# Designing a minibinder against the Streptomyces bleomycin resistance protein

Target, the bleomycin resistance protein: MSAERAVPVLRVRDMDTSLPWYARLGFHPRWEHRFGPGFPRYAELARGPVRLHLSEHGGDAPPDGLVYLRLADPGAVAAEFGARLRDQPWGPEAELRDPDGNRLRVGPLDD

Starting binder, 75 residues: NEMSEEEFEEFMEEMREELEEILRRARRSGDYEEALRELNRLFREAVEEAGSARYDEVYSLFMRFARALYRAENQ

Predicted structure:
Amino acid sequence: MSAERAVPVLRVRDMDTSLPWYARLGFHPRWEHRFGPGFPRYAELARGPVRLHLSEHGGDAPPDGLVYLRLADPGAVAAEFGARLRDQPWGPEAELRDPDGNRLRVGPLDD
Amino acid sequence: NEMSEEEFEEFMEEMREELEEILRRARRSGDYEEALRELNRLFREAVEEAGSARYDEVYSLFMRFARALYRAENQ
């Protein structure tokens, strides 16, 4: 039985740029849609149970989104991106910026 | 030249009915590839008919049904 979830939708300008960047964060497309040549692309990405949507359409999402990701490996993610891993009272945390300025904060799993 | 608001509401209701039928047929047949092709063709016709002022509303409706088709296919 499926669990309730939120699936953030982030604005991107060029899926060809964004997909490789999100792959470094461990996200891979489950599906991708375009209504025809020249129309904006839309994709669902997954990293294990985590889902994100990316949209090239301005009507779907505003720019400069922010998402908190609770992942098993914040240190490995920080290392991959050369980002600073800060020791917070709740655990180690890094902030990443995707190619379009969306911010992804990466921290440890909850208990 | 432009659809009135009433004409656009009727147009969008007609589009919803067609999209619902596409989704119902896909669920019965399991042929989601064909459904997505039908959806894309209908989208192109709909944006041409509705005009650029209504593009975002047409896009939003159709993308909701596209998401539904992918979800059904992956269940």

The site is rich in aromatic side chains. The target's strands supply Trp31, His33 and Tyr42, and its loops supply Phe35, Phe39 and His57, with the charged Arg30 and Asp60 nearby. The starting binder meets this surface with helix 2 (Leu39, Asn40, Phe43, Arg44) and helix 3 (Tyr55, Tyr59, Phe62, Met63, Ala66, Arg67, Tyr70).

Every structure and effect described here is predicted, and none rests on a binding measurement. Each trial applies its changes to the reference, the best design so far. From here on, residues belong to the binder unless marked as the target's.

## Trial 1: E10R, Y70H

E10R with Y70H is predicted to stabilize the complex. Like the tyrosine, the smaller His70 lies against target Trp31 and His33 and hydrogen-bonds to the latter, although the bond to the backbone of target Glu32 goes. Elsewhere, Tyr59 reaches target Asp60, and the Asn74 backbone bonds to target Arg30. Position 10, on helix 1, has no lasting target contact, but its share of the gain cannot be separated out. Both changes enter the reference.

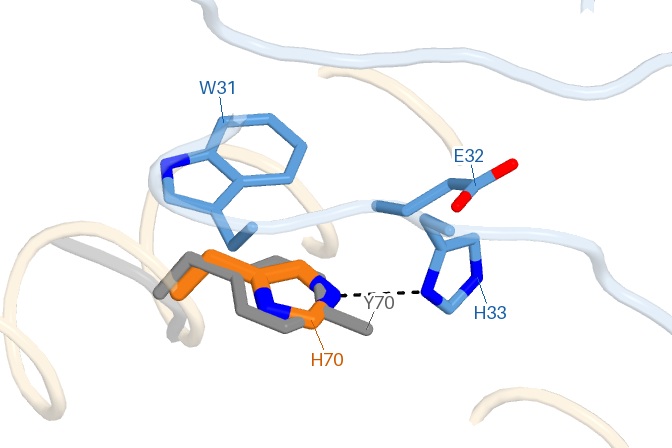
Y70H with the old side chain in gray, the new one in orange, and target Trp31, Glu32 and His33 in blue. Throughout, dashed lines are the polar contacts of just the one model drawn; only those that persist from model to model count as bonds in the text.

## Trial 2: F43E, Y59S

F43E and Y59S come out far behind in the prediction, and the binder can no longer be placed reliably. In the reference, Phe43 rests against target Phe35 and Phe39, while Tyr59 spans target Phe35, His57 and Asp60. A carboxylate and a short hydroxyl side chain probably cannot replace the broad surfaces these rings offer the target's aromatics.

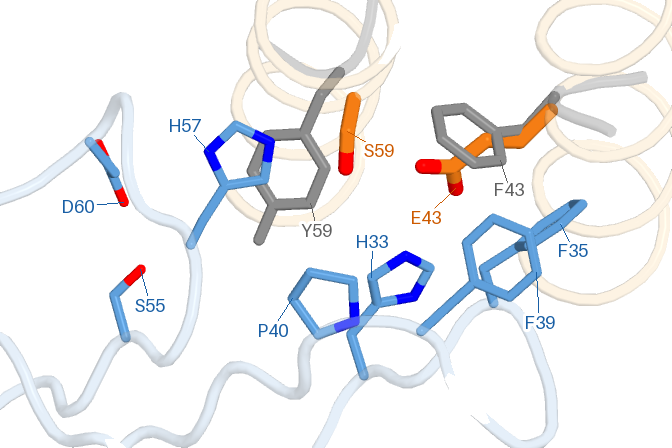
Y59S and F43E with target Phe35, Phe39, His57 and Asp60.

## Trial 3: R44S, F62L, A66S

Together, R44S, F62L and A66S are predicted to destabilize the complex greatly. Arg44 leans on target Phe39 and bonds to the backbone of target Phe35; the shorter serine does neither. Leu62 still meets target Phe35 and Ser66 adds a hydrogen bond to target His33, while Tyr59 leaves target Asp60. The new bond apparently cannot offset the losses.

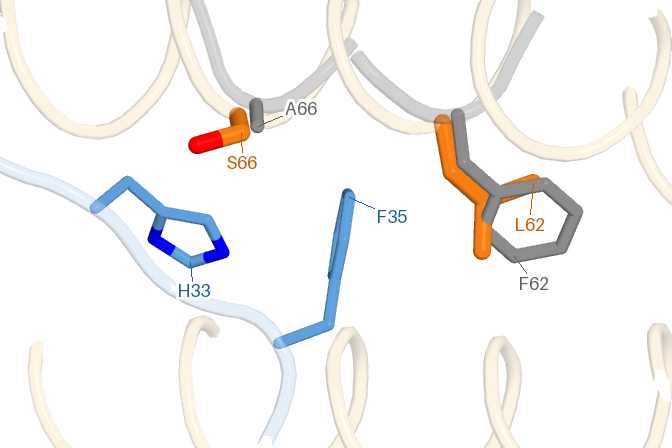
A66S and F62L beside target His33 and Phe35.

## Trial 4: D56T, M63N, R67V

The helix 3 changes D56T, M63N and R67V come out behind in the prediction. Asn63 loses methionine's contact with target His33 and puts a polar amide against target Phe35 and Tyr42. Val67 still touches target Trp31 and Tyr42 but cannot hydrogen-bond to the tyrosine as arginine does. Either could be costly, as could Tyr59 parting from target Asp60. Position 56 remains peripheral.

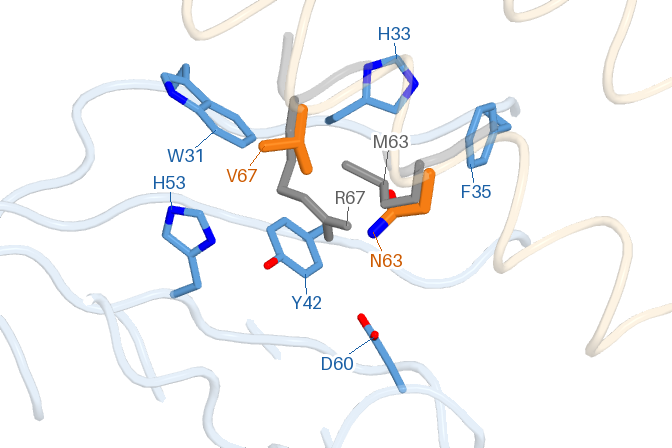
M63N and R67V with target Trp31, His33, Phe35 and Tyr42.

## Trial 5: F62M, R67Y, N74G

With F62M, R67Y and N74G, the design falls far behind in the prediction. Met62 keeps target Phe35, but Tyr67 touches only target Trp31, giving up arginine's contact and hydrogen bond with target Tyr42. Gly74 loses the bond to target Arg30, perhaps because glycine loosens the helix end. Tyr59 also separates from target Asp60.

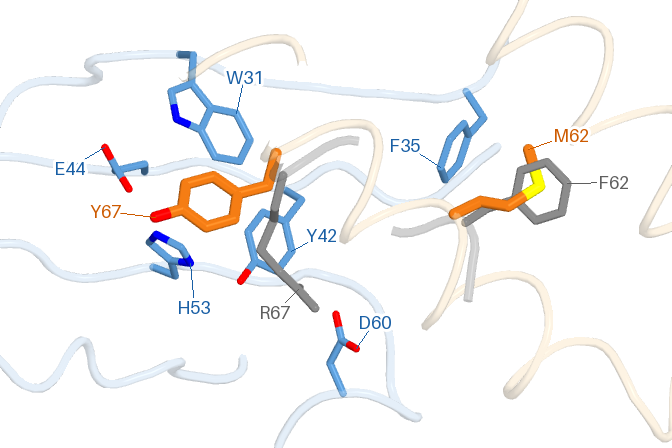
R67Y and F62M near target Trp31, Phe35 and Tyr42.

## Trial 6: L39Y, F43H, M63F

L39Y, F43H and M63F are predicted to destabilize the complex severely, leaving no trustworthy binding geometry. All the replaced residues touch target Phe35. Bulkier rings at 39 and 63 may crowd it while histidine makes 43 more polar, though there are no new contacts to check this against.

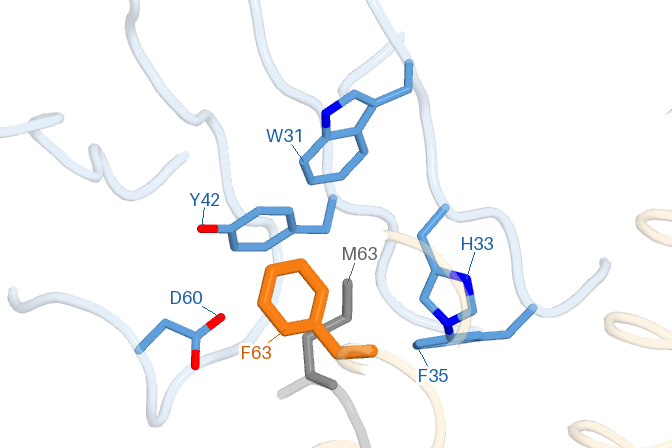
M63F among target Trp31, His33, Phe35 and Tyr42.

## Trial 7: L36F, N40Q, F43G

The prediction puts L36F, N40Q and F43G far behind, with the binder's placement uncertain. In the reference, Leu36 only grazes target His33, and Asn40 hydrogen-bonds to that histidine and the backbone of target Arg34. Glycine at 43 removes the ring that meets target Phe35 and Phe39 and may also weaken helix 2, a plausible part of the loss.

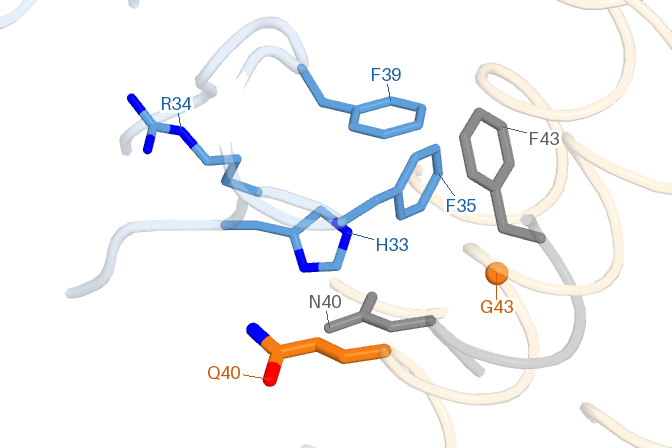
N40Q and F43G with target His33, Arg34, Phe35 and Phe39.

## Trial 8: R54G, Y55F, Y59W

R54G, Y55F and Y59W come out ahead in the prediction. Phe55 keeps target Phe39 and His57, so these contacts need no hydroxyl. Trp59 retains target Phe35, His57 and Asp60 and extends to target Tyr42, although it lacks tyrosine's hydrogen bond to the aspartate in this model. Asp56 gains a bond to target His57, and position 54 stays off the interface. The broader indole may cover the site better, but it is not tested alone. All three changes join the reference.

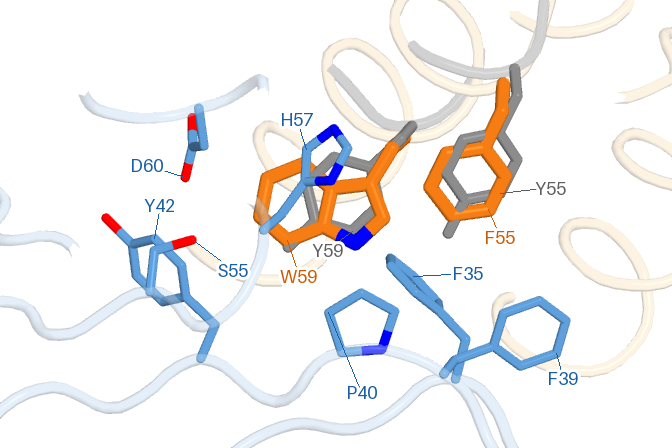
Y59W and Y55F with target Phe35, Phe39, Tyr42, His57 and Asp60.

## Trial 9: L36F, L39E, F55L

Combining L36F, L39E and F55L is predicted to destabilize the complex strongly. Glu39 sets a charge against target Phe35, where leucine offers a nonpolar surface. Leu55 holds target His57 but no longer reaches target Phe39. These effects seem to outweigh the fuller contact between Phe36 and target His33.

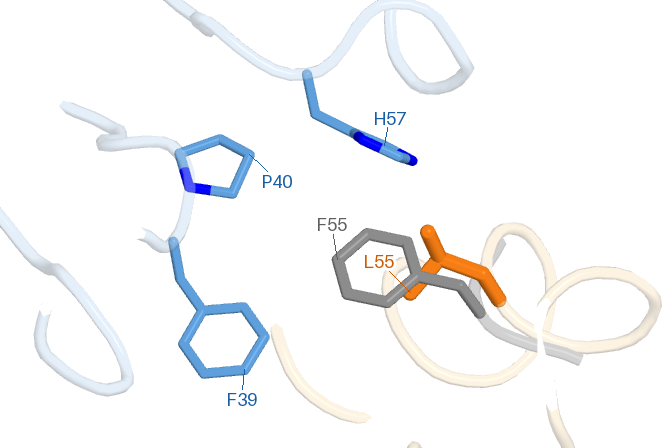
F55L beside target Phe39, Pro40 and His57.

## Trial 10: W59M, M63W, N74D

W59M, M63W and N74D leave the design far behind in the prediction. Met59 keeps target Phe35 and His57 and picks up target Pro40, but drops target Tyr42 and Asp60. Trp63 adds target His33 and Arg41, and Asp74 forms a salt bridge with target Arg30. New contacts need not mean a better fit: the missing ring at 59 or the bulk at 63 may cost more.

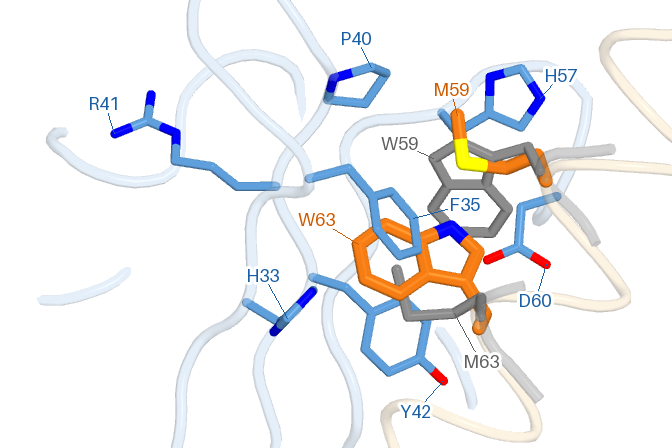
W59M and M63W with target His33, Phe35, Arg41, Tyr42 and His57.

## Trial 11: V47R, W59H

V47R plus W59H is predicted to destabilize the complex. Arg47, on helix 2, settles against target Phe39, which valine only brushes. His59 keeps target Phe35 and His57 but falls short of target Tyr42 and Asp60, suggesting that a small polar ring covers this patch less well than tryptophan.

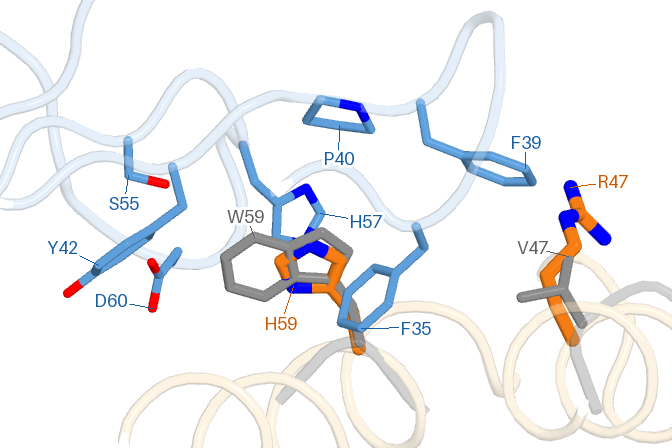
W59H and V47R with target Phe35, Phe39, Tyr42, His57 and Asp60.

## Trial 12: L39D, F43L, F55L

L39D, F43L and F55L come out behind by a wide margin in the prediction. Asp39 leaves target Phe35 to hydrogen-bond with target His33, Leu43 keeps phenylalanine's partners, and Leu55 loses steady contact altogether. Asn40 gains a bond to the backbone of target Arg34. Trading nonpolar coverage for polar bonds appears to suit this aromatic loop poorly.

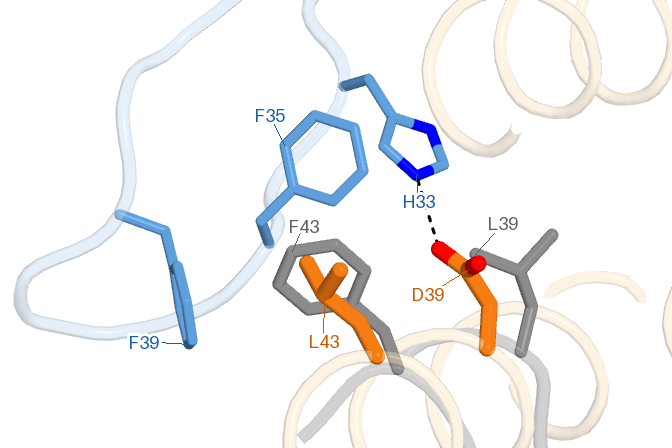
F43L and L39D near target His33, Phe35 and Phe39.

## Trial 13: S4N, E9R, R16Q

S4N, E9R and R16Q are predicted to stabilize the complex. Position 4 lies in a loop and positions 9 and 16 in helix 1, and none has a lasting target contact before or after. The contacts therefore do not explain the gain. All three changes pass into the reference.

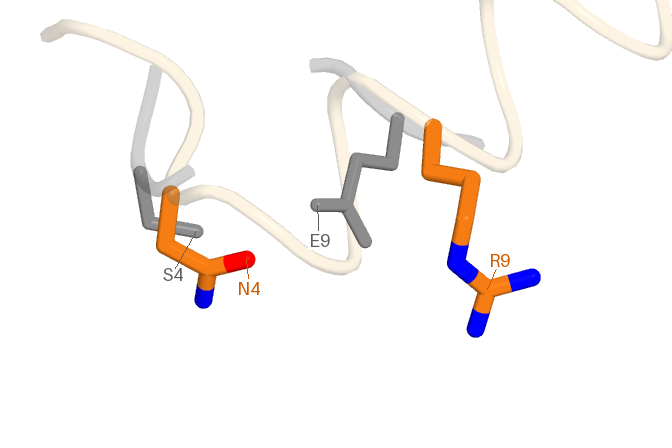
S4N and E9R, with no target residue close enough to draw.

## Trial 14: L39I, F43L, H70R

With L39I, F43L and H70R, the design lands far behind in the prediction. Ile39 and Leu43 keep their predecessors' partners. Arg70 preserves histidine's interactions with target Trp31 and His33 and adds a bond to the backbone of target Glu32. No lost contact accounts for the result; a poorer shape match or arginine's flexibility might.

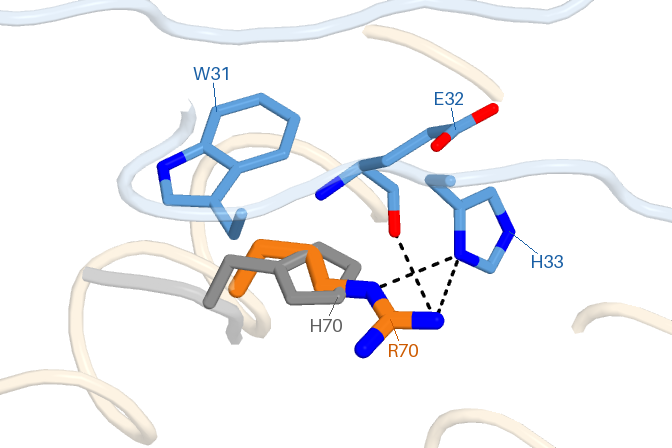
H70R beside target Trp31, Glu32 and His33.

## Trial 15: A66S, H70F

The pair A66S and H70F is predicted to destabilize the complex greatly. Phe70 lies against target Arg30 and Trp31, losing histidine's contact and hydrogen bond with target His33. Ser66 bonds to that residue instead but gives up alanine's contact with target Phe35. Trp59 also loses a bond it makes to target Asp60 in the current reference, and Arg67 leaves target Tyr42, hinting at a poorer fit along helix 3.

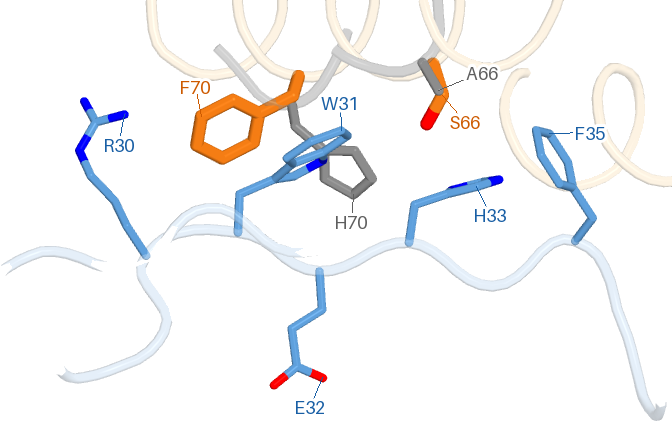
H70F and A66S with target Arg30, Trp31, His33 and Phe35.

## Trial 16: N40H, H70A

N40H and H70A come out far behind in the prediction. His40 keeps the bond to target His33 and gains one to the backbone of target Phe35, while Arg44 loses its hold on that backbone and on target Phe39. Ala70 reaches only target Trp31, and Trp59 stops bonding to target Asp60. A new salt bridge between Arg67 and target Glu44 apparently does not compensate.

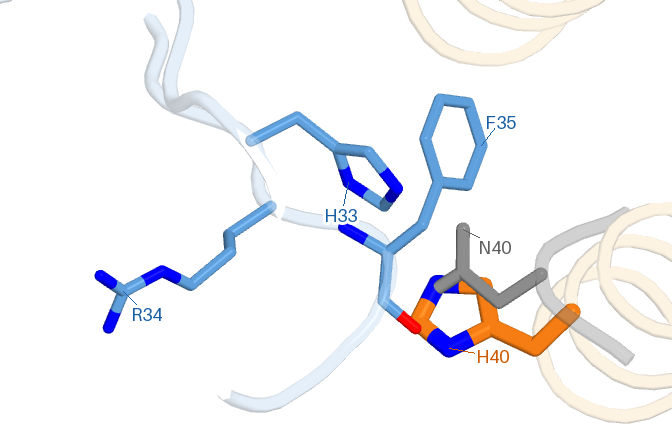
N40H beside target His33, Arg34 and Phe35.

## Trial 17: N40Q, F62M, R67K

N40Q, F62M and R67K are predicted to destabilize the complex. Met62 and Lys67 keep the existing contacts, and the lysine hydrogen-bonds to target Tyr42. Gln40, a methylene longer than asparagine, misses the bond to target His33, and Arg44 lets go of target Phe35 and Phe39. The visible losses thus lie on helix 2, though any of the changes could contribute.

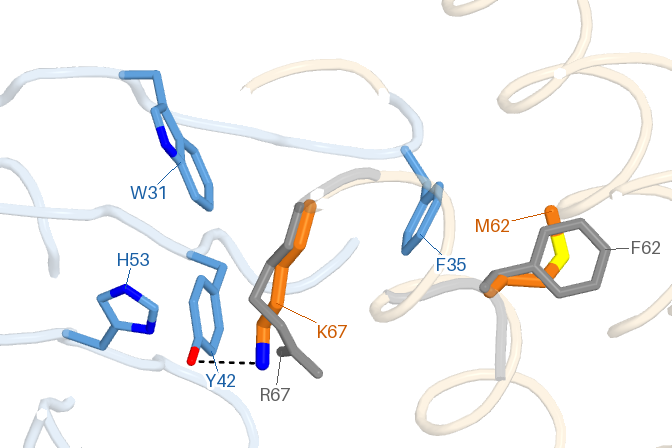
R67K and F62M with target Trp31, Phe35, Tyr42 and His53.

## Trial 18: L36F, F43K, R44Q

The prediction places L36F, F43K and R44Q far behind. Phe36 meets target His33 and Lys43 bonds to the backbone of target Phe35, but neither Lys43 nor Gln44 holds target Phe39. Asn40 loses target His33 and Phe35, and Trp59 its bond to target Asp60. Helix 2 seems to sit less well without the ring and the arginine that cover the target's loop.

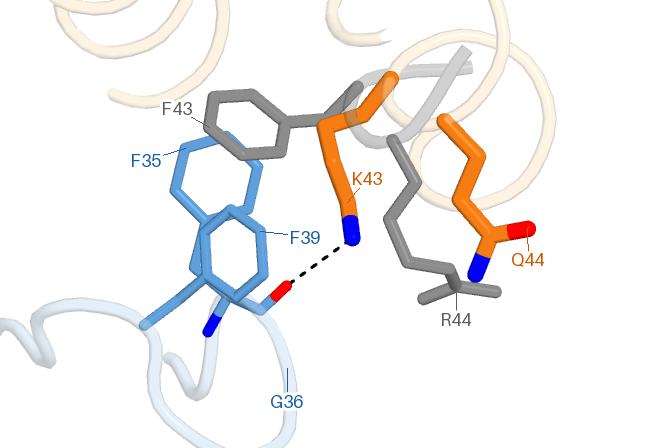
F43K and R44Q near target Phe35, Gly36 and Phe39.

## Trial 19: F43I, F55N, N74Q

F43I, F55N and N74Q are predicted to destabilize the complex sharply. Ile43 keeps target Phe35 and Phe39, and Gln74 makes fuller contact with target Trp31. The small, polar Asn55 loses target Phe39 and His57, a likely contributor. The hydrogen bonds from Arg44 to the target Phe35 backbone and from Trp59 to target Asp60 also disappear.

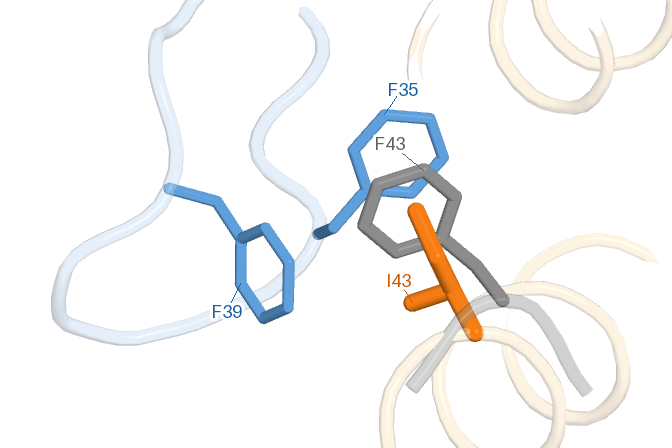
F43I with target Phe35 and Phe39.

## The final design

The best design is the reference from trial 13, carrying S4N, E9R, E10R, R16Q, R54G, Y55F, Y59W and Y70H. It comes out far ahead of the starting binder in the prediction, and its interface is modelled with confidence.

Final binder: NEMNEEEFRRFMEEMQEELEEILRRARRSGDYEEALRELNRLFREAVEEAGSAGFDEVWSLFMRFARALHRAENQ

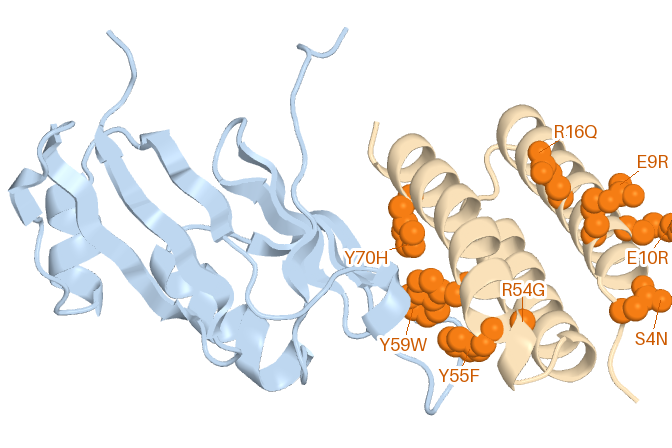
The whole final complex, with the target in pale blue, the binder in pale orange and the side chains that differ from the start as orange spheres.

## What this target wants from a binder

Every trial combines changes, so preferences at single positions are inferences. The predictions favor a close-fitting nonpolar surround for target Phe35, built from Leu39, Phe43, Trp59, Phe62, Met63 and Ala66. Shape seems to matter as well as hydrophobicity: every design that replaces Leu39 or Phe43 falls far behind, even with another nonpolar residue. Flexible methionine is favored at 63, and small alanine at 66.

The predictions also favor large aromatics early in helix 3, with Phe55 against target Phe39 and His57 and Trp59 reaching from target Phe35 to target Asp60. Around this core they favor well-placed hydrogen bonds: Asn40 and His70 to target His33, Arg44 to the backbone of target Phe35, and Asp56 to target His57. The long Arg67 side chain lies along target Trp31 and Tyr42.

On the same evidence, the changes to avoid are charges at 39 or 43, smaller side chains at 44, 55, 59 or 62, rings at 36 or 63, serine at 66, and a residue at 70 that lacks either a ring or a hydrogen-bonding group. Extra hydrogen bonds and salt bridges do not rescue the prediction in designs that give up this fit.